Reshaping a minibinder for an archaeal protein

The starting design is a 77-residue minibinder that rests three helices against a Nitrosopumilus output domain-containing protein from a Thermoprotei archaeon.

Target: MGLPTRARLVKEAVDEALSLFGPSVREVVYYHCEVKFGVKREEVVFRLGELMSCLEEIFSEASKVVERQILDRLSVKLKVDLKGRGLRELAEGLEELLASL

Starting binder: MKTKAQILAERLVKLPKNPKPNTVEAVELRIEAKELLVEAMKDKNPEIAKELQEIIDELKKRLERLKKGEFGSEENQ

In silico complex, binder last:
């Protein structure tokens, strides 16, 4: 069993941020992640780098807007200052992010 | 019956992973995807919606050039 509480909070943050853009955006993003990148919806929390690649393929330069909302929700949910970090940078330090502060 | 979002999602995954070169279809689909962002943000954050709309307007100009290139490629030298 991994880190279910913090992983759940990360998953919730991603879901909430995508839902700010409506159910259509959320559906498009998750479908793209699963079908093209092989990342199931419940696995996205462990594959934030692939999530960012999905966002870039779908939205190109506008992906930064979506990334920012995800990071803002993550900061709130985990009570961590993520200023200056992107989803790919978080993916590289994911174990540390999920374990503590 | 598939929803509009499902149709868009299925079309987007068929694009090449490298979005270059920009084809008419690729630009059209990316405009559709960005329009979802504008619709969501226009009441929540109008400044972001405006920025996204400007990006879409530039893509629409690119789309018109691509369509002209398919019918009269020698015009723009």
């Amino acid at each position: 069993m991994g880190l279910p509480t913090r992983a759940r909070l990360v998953k919730e943050a991603v879901d909430e941020a995508l839902s700010l853009f409506g159910p259509s955006v959320r559906e498009v993003v998750y479908y793209h992640c699963e079908v093209k990148f092989g990342v199931k919806r419940e696995e996205v929390v462990f594959r934030l780098g692939e999530l960012m690649s999905c966002l870039e393929e779908i939205f190109s330069e506008a992906s930064k807007v979506v990334e920012r909302q995800i990071l803002d929700r993550l900061s709130v949910k985990l009570k961590v200052d993520l200023k200056g970090r992107g989803l790919r940078e978080l993916a590289e330090g994911l174990e540390e992010l999920l374990a503590s502060l | 019956m598939k929803t509009k979002a499902q149709i868009l999602a299925e079309r987007l995954v068929k694009l090449p992973k490298n979005p270059k070169p920009n084809t008419v279809e690729a630009v059209e689909l990316r405009i559709e995807a960005k329009e979802l962002l504008v619709e969501a943000m226009k009441d929540k954050n109008p400044e972001i919606a405006k920025e996204l709309q400007e990006i879409i307007d530039e893509l629409k100009k690119r789309l018109e050039r691509l369509k002209k290139g398919e019918f009269g490629s020698e015009e723009n030298q």

The first helix lies along target Val28 and Tyr31, the second covers a hydrophobic patch around target Phe21 and Phe59, and the third reaches target Glu61 and Val65. Every structure and outcome here is computed, with no binding measurements involved. Each variant swaps binder residues in the parent sequence, meaning the best design so far, and replaces it only by ranking better.

What happens when Lys17, a loop residue resting against target Lys36, goes to Arg? The ranking is essentially unchanged, so the parent stays. Arg17 adds a hydrogen bond to the backbone of target Lys36 and reaches target Phe37, without evident benefit.

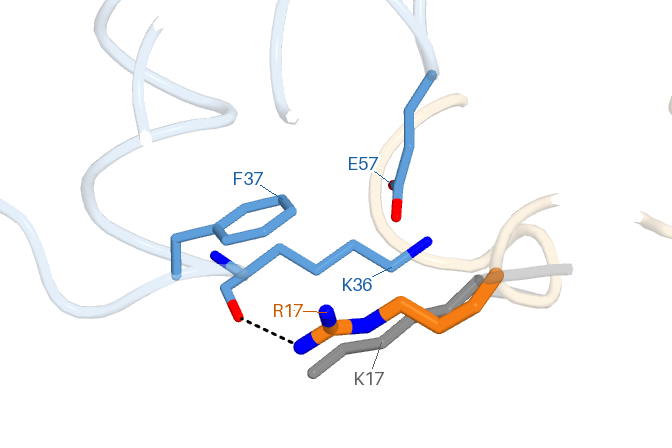
Lys17 to Arg near target Lys36, Phe37 and Glu57, with the old side chain gray, the new one orange and target residues blue. In every panel, a dashed line is a polar contact in that particular model; the text follows the consensus of the predictions, so the two can differ.

How about Leu8 to Ile, Ala9 to Asn, Pro16 to Trp and Leu37 to Phe? Leu8 and Ala9 touch target Val28, Pro16 grazes target Lys36, and Leu37 sits in the hydrophobic patch. The variant ranks far worse. No reliable pose emerges, so crowding by Phe37 or burial of polar Asn9 are only guesses.

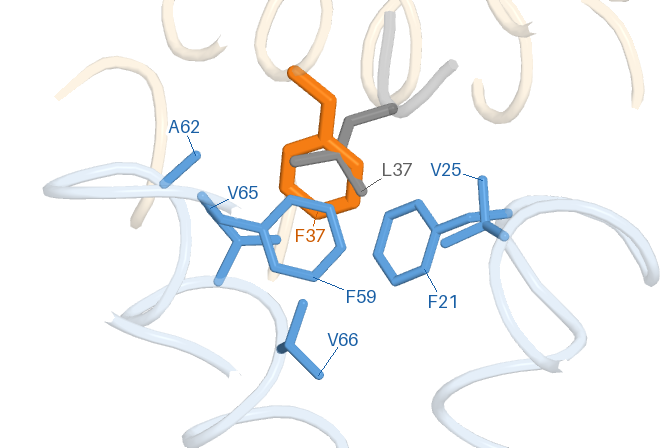
Leu37 to Phe among target Phe21, Val25, Phe59 and Val66.

What if Lys17 to Arg comes with Pro21 to Glu, Lys34 to Gln and Ala40 to Val? Pro21 has no lasting contact, Lys34 hydrogen-bonds to target Ser60 and the target Phe59 backbone, and Ala40 touches target Phe21. This combination ranks better and becomes the parent sequence. Gln34 keeps those bonds, Val40 brings more hydrocarbon to target Phe21, and Arg17 and Glu21 make little or no contact. Elsewhere, binder Arg62 gains a salt bridge with target Glu61. This variant alone cannot assign the credit.

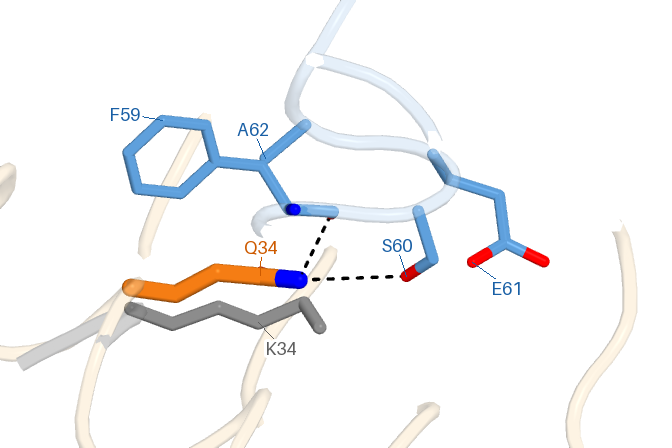
Lys34 to Gln beside target Phe59, Ser60 and Ala62.

What do Thr3 to Phe, Leu15 to Gln, Pro16 to Glu and Ile48 to Arg do together? The Leu15 backbone hydrogen-bonds to target Lys36, while the others only brush the target. The predicted effect is strongly negative. The binder cannot be placed with confidence, perhaps because Leu15 or Ile48 supports its own fold.

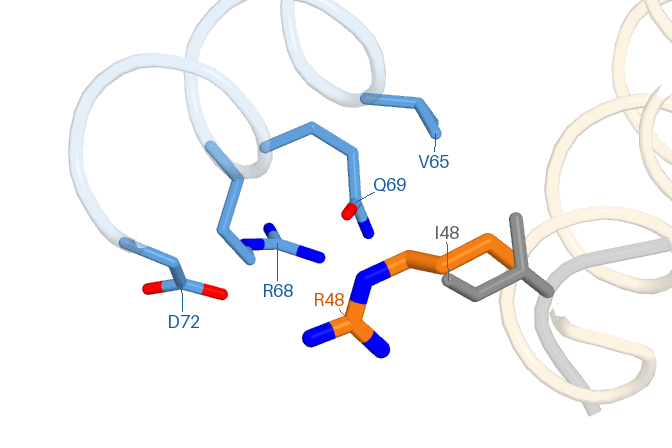
Ile48 to Arg near target Val65, Arg68 and Gln69.

What about returning Gln34 to Lys, where it bonds to target Phe59 and Ser60? This variant is predicted to bind more weakly. Lysine keeps the hydrogen bonds but stops nestling against target Phe59, suggesting that the shorter, neutral glutamine fits better and contributed to the earlier gain.

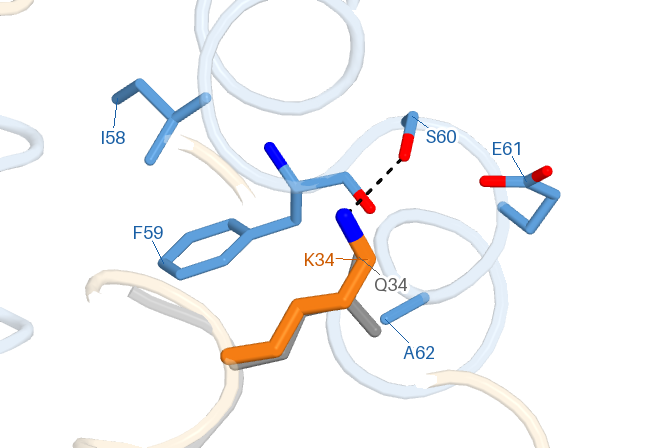
Gln34 to Lys beside target Phe59, Ser60 and Ala62.

How do Ala5 to Arg and Arg17 to Lys fare? Ala5 sits against target Ser24, and Arg17 skims target Lys36, Phe37 and Glu57. The pair ranks far worse. Arg5 adds a hydrogen bond to target Ser24 and Lys17 rests on target Lys36, so the contacts do not explain the drop. Since position 17 made little difference earlier, the bulk or charge of Arg5 is the likelier cause.

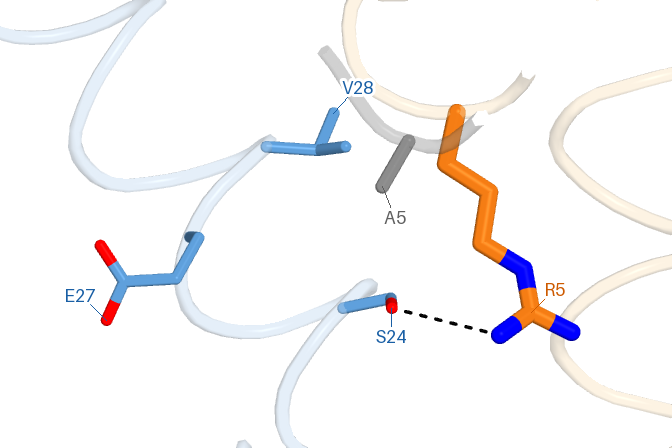
Ala5 to Arg near target Ser24, Glu27 and Val28.

What follows from Leu12 to Gln and Leu15 to Tyr? Leu12 leans on target Ile58, and the Leu15 backbone bonds to target Lys36. The variant is predicted to bind far more weakly. It has no dependable pose, possibly because the more polar replacements disturb packing where the first helix meets the loop.

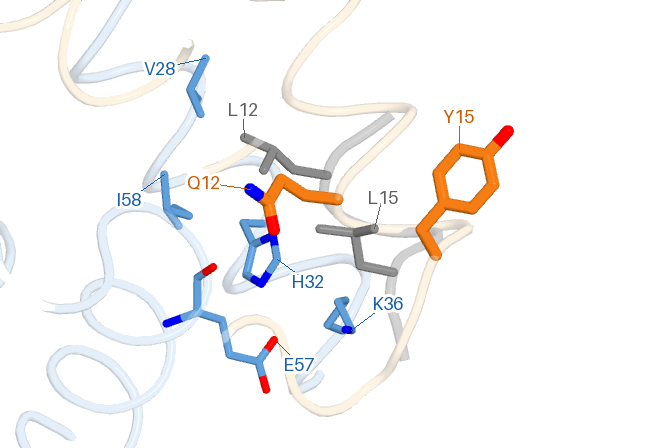
Leu12 to Gln and Leu15 to Tyr near target His32, Lys36 and Ile58.

And Ala9 to Thr, Val13 to Glu, Ala33 to Val and Gln34 to Arg? Ala9 and Val13 both touch target Tyr31, while Ala33 and Gln34 meet target Phe59. The predicted effect is negative and large. The binder's placement becomes uncertain; a charge at position 13 or branched side chains replacing the alanines could spoil close nonpolar contacts.

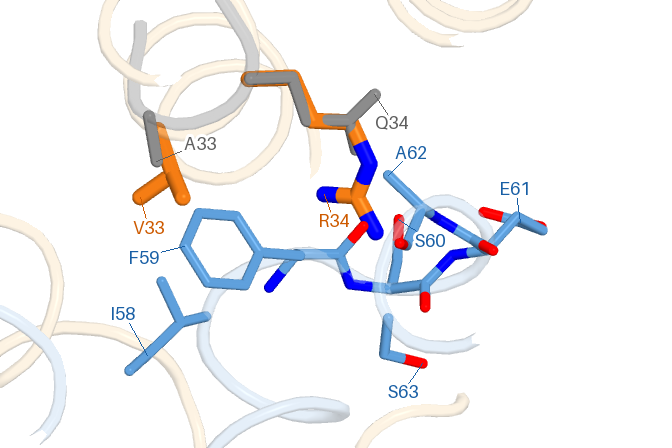
Gln34 to Arg and Ala33 to Val, overlaid near target Ile58, Phe59 and Ser60.

What if Ala5 to Leu is paired with Leu37 to Ala? Ala5 touches target Ser24, and Leu37 spans target Phe21, Val25, Phe59 and Val66. This ranks far worse. Leu5 extends to target Val28, but Ala37 reaches only target Phe21. A gap over the hydrophobic patch is a likely cost, though Leu5 may share the blame.

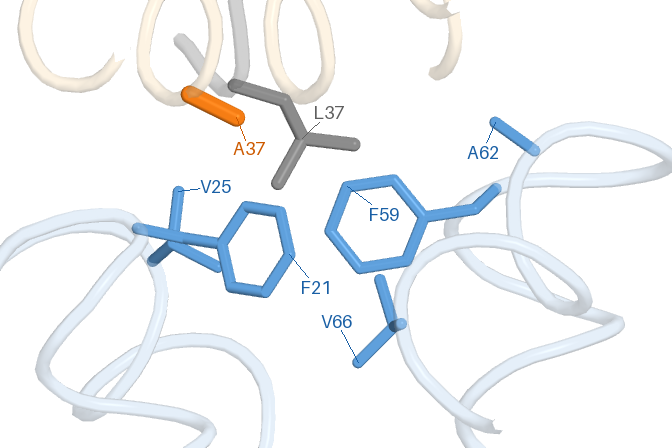
Leu37 to Ala among target Phe21, Val25, Phe59 and Val66.

What does Ile55 to Lys do to the third helix's contact with target Glu61 and Ala62? Predicted binding is much weaker. The binder adopts a different pose, with Lys55 against target Ser24. Despite the nearby glutamate, the original site seems to favor nonpolar packing over a positive charge.

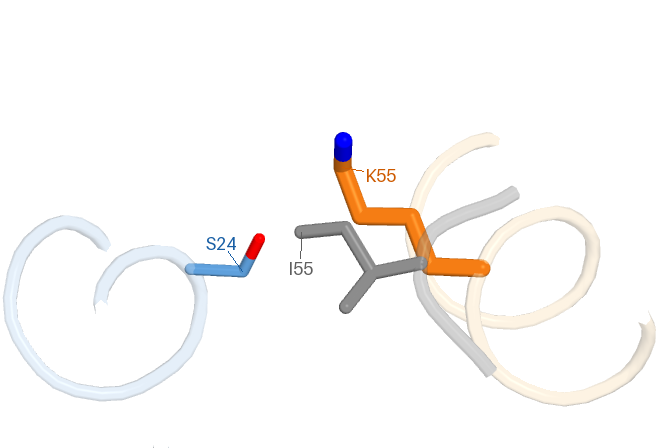
Ile55 to Lys with target Ser24, the two binders overlaid.

How do Val13 to Asn and Arg62 to Tyr compare with the parent? Val13 lies against target Tyr31, His32 and Val35, and Arg62 pairs with target Glu61. They rank far worse. Asn13 gains a backbone bond to target Lys36 but leaves both aromatic rings, and Tyr62 finds no steady partner. The lost packing, the lost salt bridge or both could be responsible.

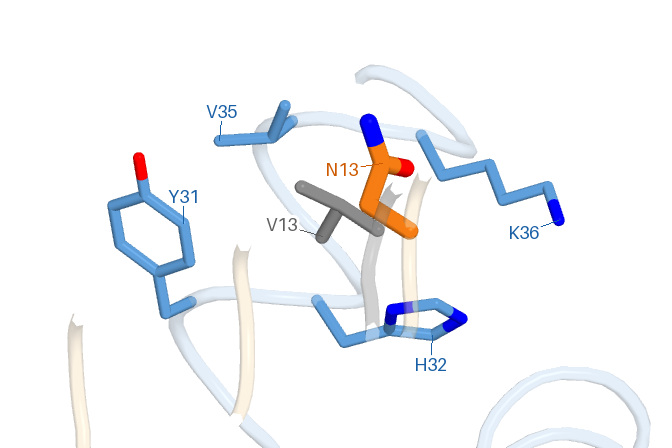
Val13 to Asn near target Tyr31, His32, Val35 and Lys36.

What about Gln34 to Pro with Ile55 to Met? Gln34 bonds to target Phe59 and Ser60, and Ile55 touches target Glu61 and Ala62. The predicted effect is negative. Met55 keeps its neighbors and adds target Val65, while Pro34 loses the hydrogen bonds. Proline also tends to distort helices, making it the more plausible cause.

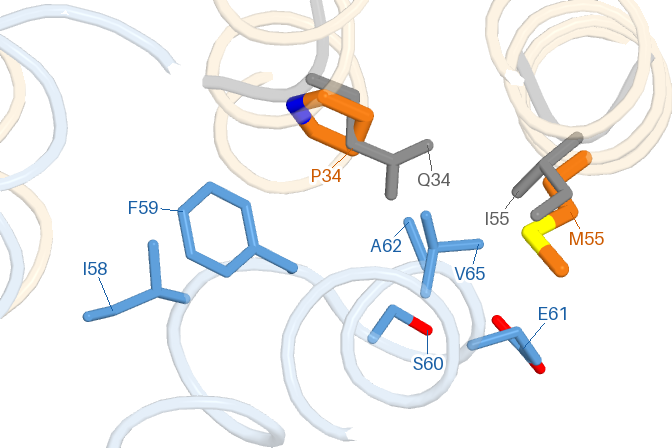
Gln34 to Pro and Ile55 to Met near target Phe59, Ala62 and Val65.

What comes of Ala33 to Asp and Val40 to Thr? The old residues rest on target Phe59 and Phe21, respectively. The variant is predicted to bind much more weakly. The pose shifts, Asp33 disengages, Thr40 only grazes its ring, and binder Val13 loses target Tyr31 and His32. These phenylalanines probably offer polar groups little in return for shedding water.

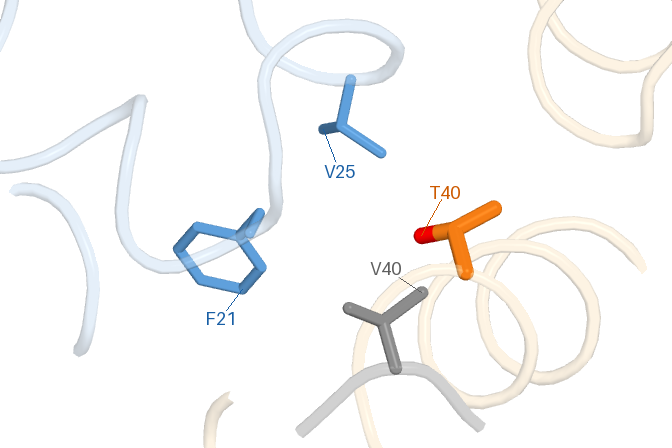
Val40 to Thr near target Phe21 and Val25, with the binders superimposed.

How does Gln34 to Asn play out, given glutamine's contacts with target Phe59, Ser60 and Ala62? It is predicted to bind more tightly and becomes the parent sequence. Asn34 retains only the backbone hydrogen bond and packing at target Phe59. A shorter amide may hold that bond with less loss of flexibility, though the contacts alone do not explain the gain.

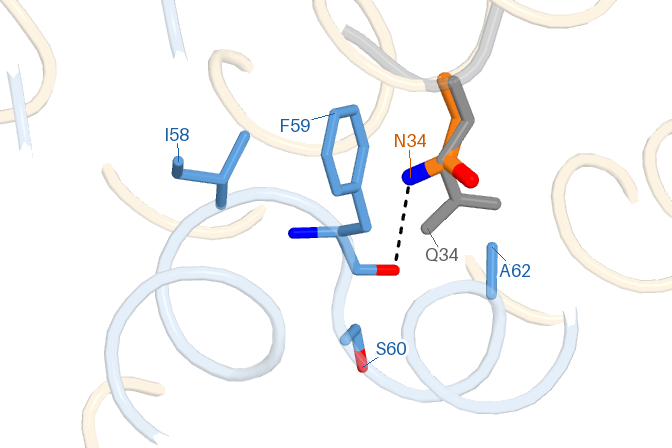
Gln34 to Asn beside target Phe59, Ser60 and Ala62.

What happens with Ala33 to Phe, where alanine now touches target Ile58 and Phe59? The swap ranks worse. The ring also reaches target Val28, but binder Ala5 loses target Ser24, and binder Val13 and Arg17 lose contacts with target Lys36. The added bulk may nudge the first helix and loop out of place.

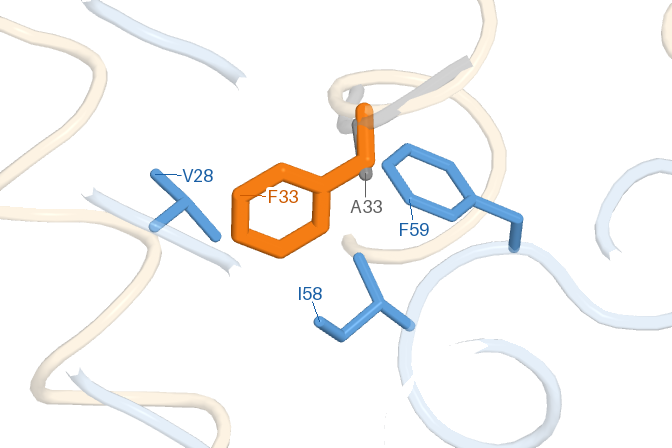
Ala33 to Phe near target Val28, Ile58 and Phe59.

And Arg30 to His with Leu37 to Met? Arg30 hydrogen-bonds to the backbone of target Glu57, and Leu37 covers the hydrophobic patch. The predicted effect is positive, and both swaps enter the parent sequence. His30 keeps the bond and adds target Ser60, Met37 keeps leucine's partners, and binder Met41 gains target Leu20. Flexible methionine may fit the patch better, but neither swap is tested alone.

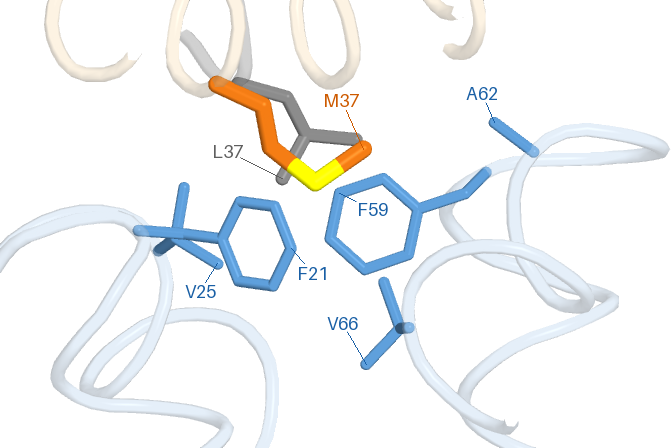
Leu37 to Met among target Phe21, Val25, Phe59 and Val66.

What does Leu29 to Gln do, at a position that only brushes target Ile58? It ranks far worse. No trustworthy pose results, and so slight a contact hardly accounts for that. The leucine may instead help hold the binder's helices together.

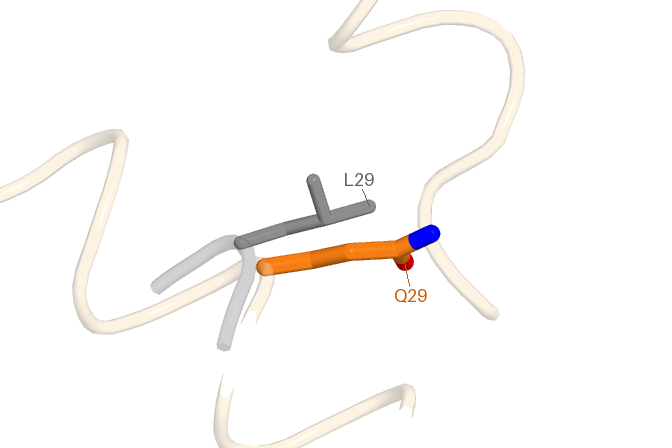
Leu29 to Gln, with no target residue near enough to draw.

How do Gln6 to Tyr and Ala9 to Ile fare? Gln6 has no stable target contact, while Ala9 sits against target Val28 and Tyr31. The pair is predicted to bind far more weakly. Tyr6 stays unengaged and Ile9 keeps alanine's partners, but binder Glu10 loses target Tyr31, and binder Val13 loses target His32 and Lys36. Isoleucine may be propping the helix away from the target.

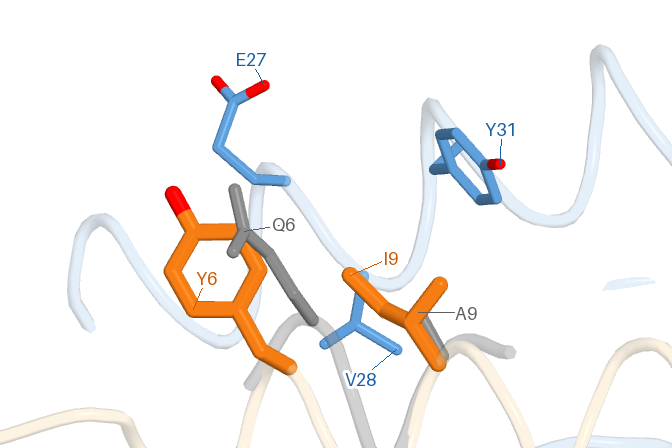
Ala9 to Ile and Gln6 to Tyr near target Glu27, Val28 and Tyr31.

The best design overall carries Lys17 to Arg, Pro21 to Glu, Arg30 to His, Lys34 to Asn, Leu37 to Met and Ala40 to Val. It ranks far better than the start, and its interface is predicted with confidence.

Final binder: MKTKAQILAERLVKLPRNPKENTVEAVELHIEANELMVEVMKDKNPEIAKELQEIIDELKKRLERLKKGEFGSEENQ

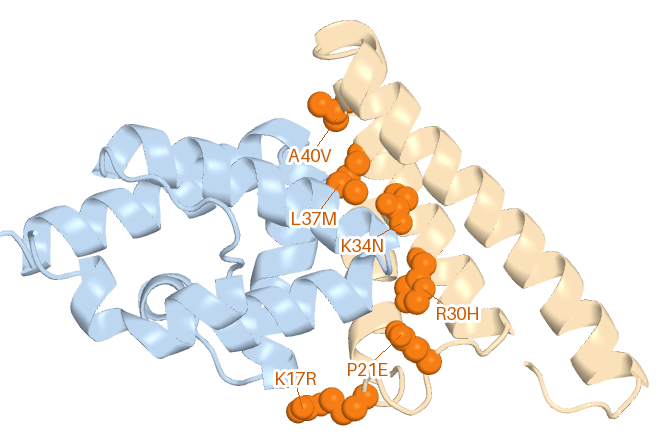
The final complex, with the target pale blue, the binder pale orange and side chains that differ from the start as orange spheres.

The predictions favor a binder that covers target Phe21, Val25, Phe59 and Val66 with nonpolar side chains: Met37 in the middle, a small Ala33 on one side, and Val40 and Met41 on the other. At binder position 34, a short neutral amide bonding to the target Phe59 backbone does best, with single swaps ranking Asn above Gln and Gln above Lys.

Along the first helix, the favored designs keep Ala5 and Ala9 small and Leu12 and Val13 hydrophobic, although that evidence comes from combined swaps. On the third, they keep nonpolar Ile55 and the salt bridge from Arg62 to target Glu61. The predictions argue against bulk at the close-fitting alanines, polar or charged groups at nonpolar contacts, and proline in the second helix. They also favor keeping binder Leu29, which hardly meets the target but may support the shape that does.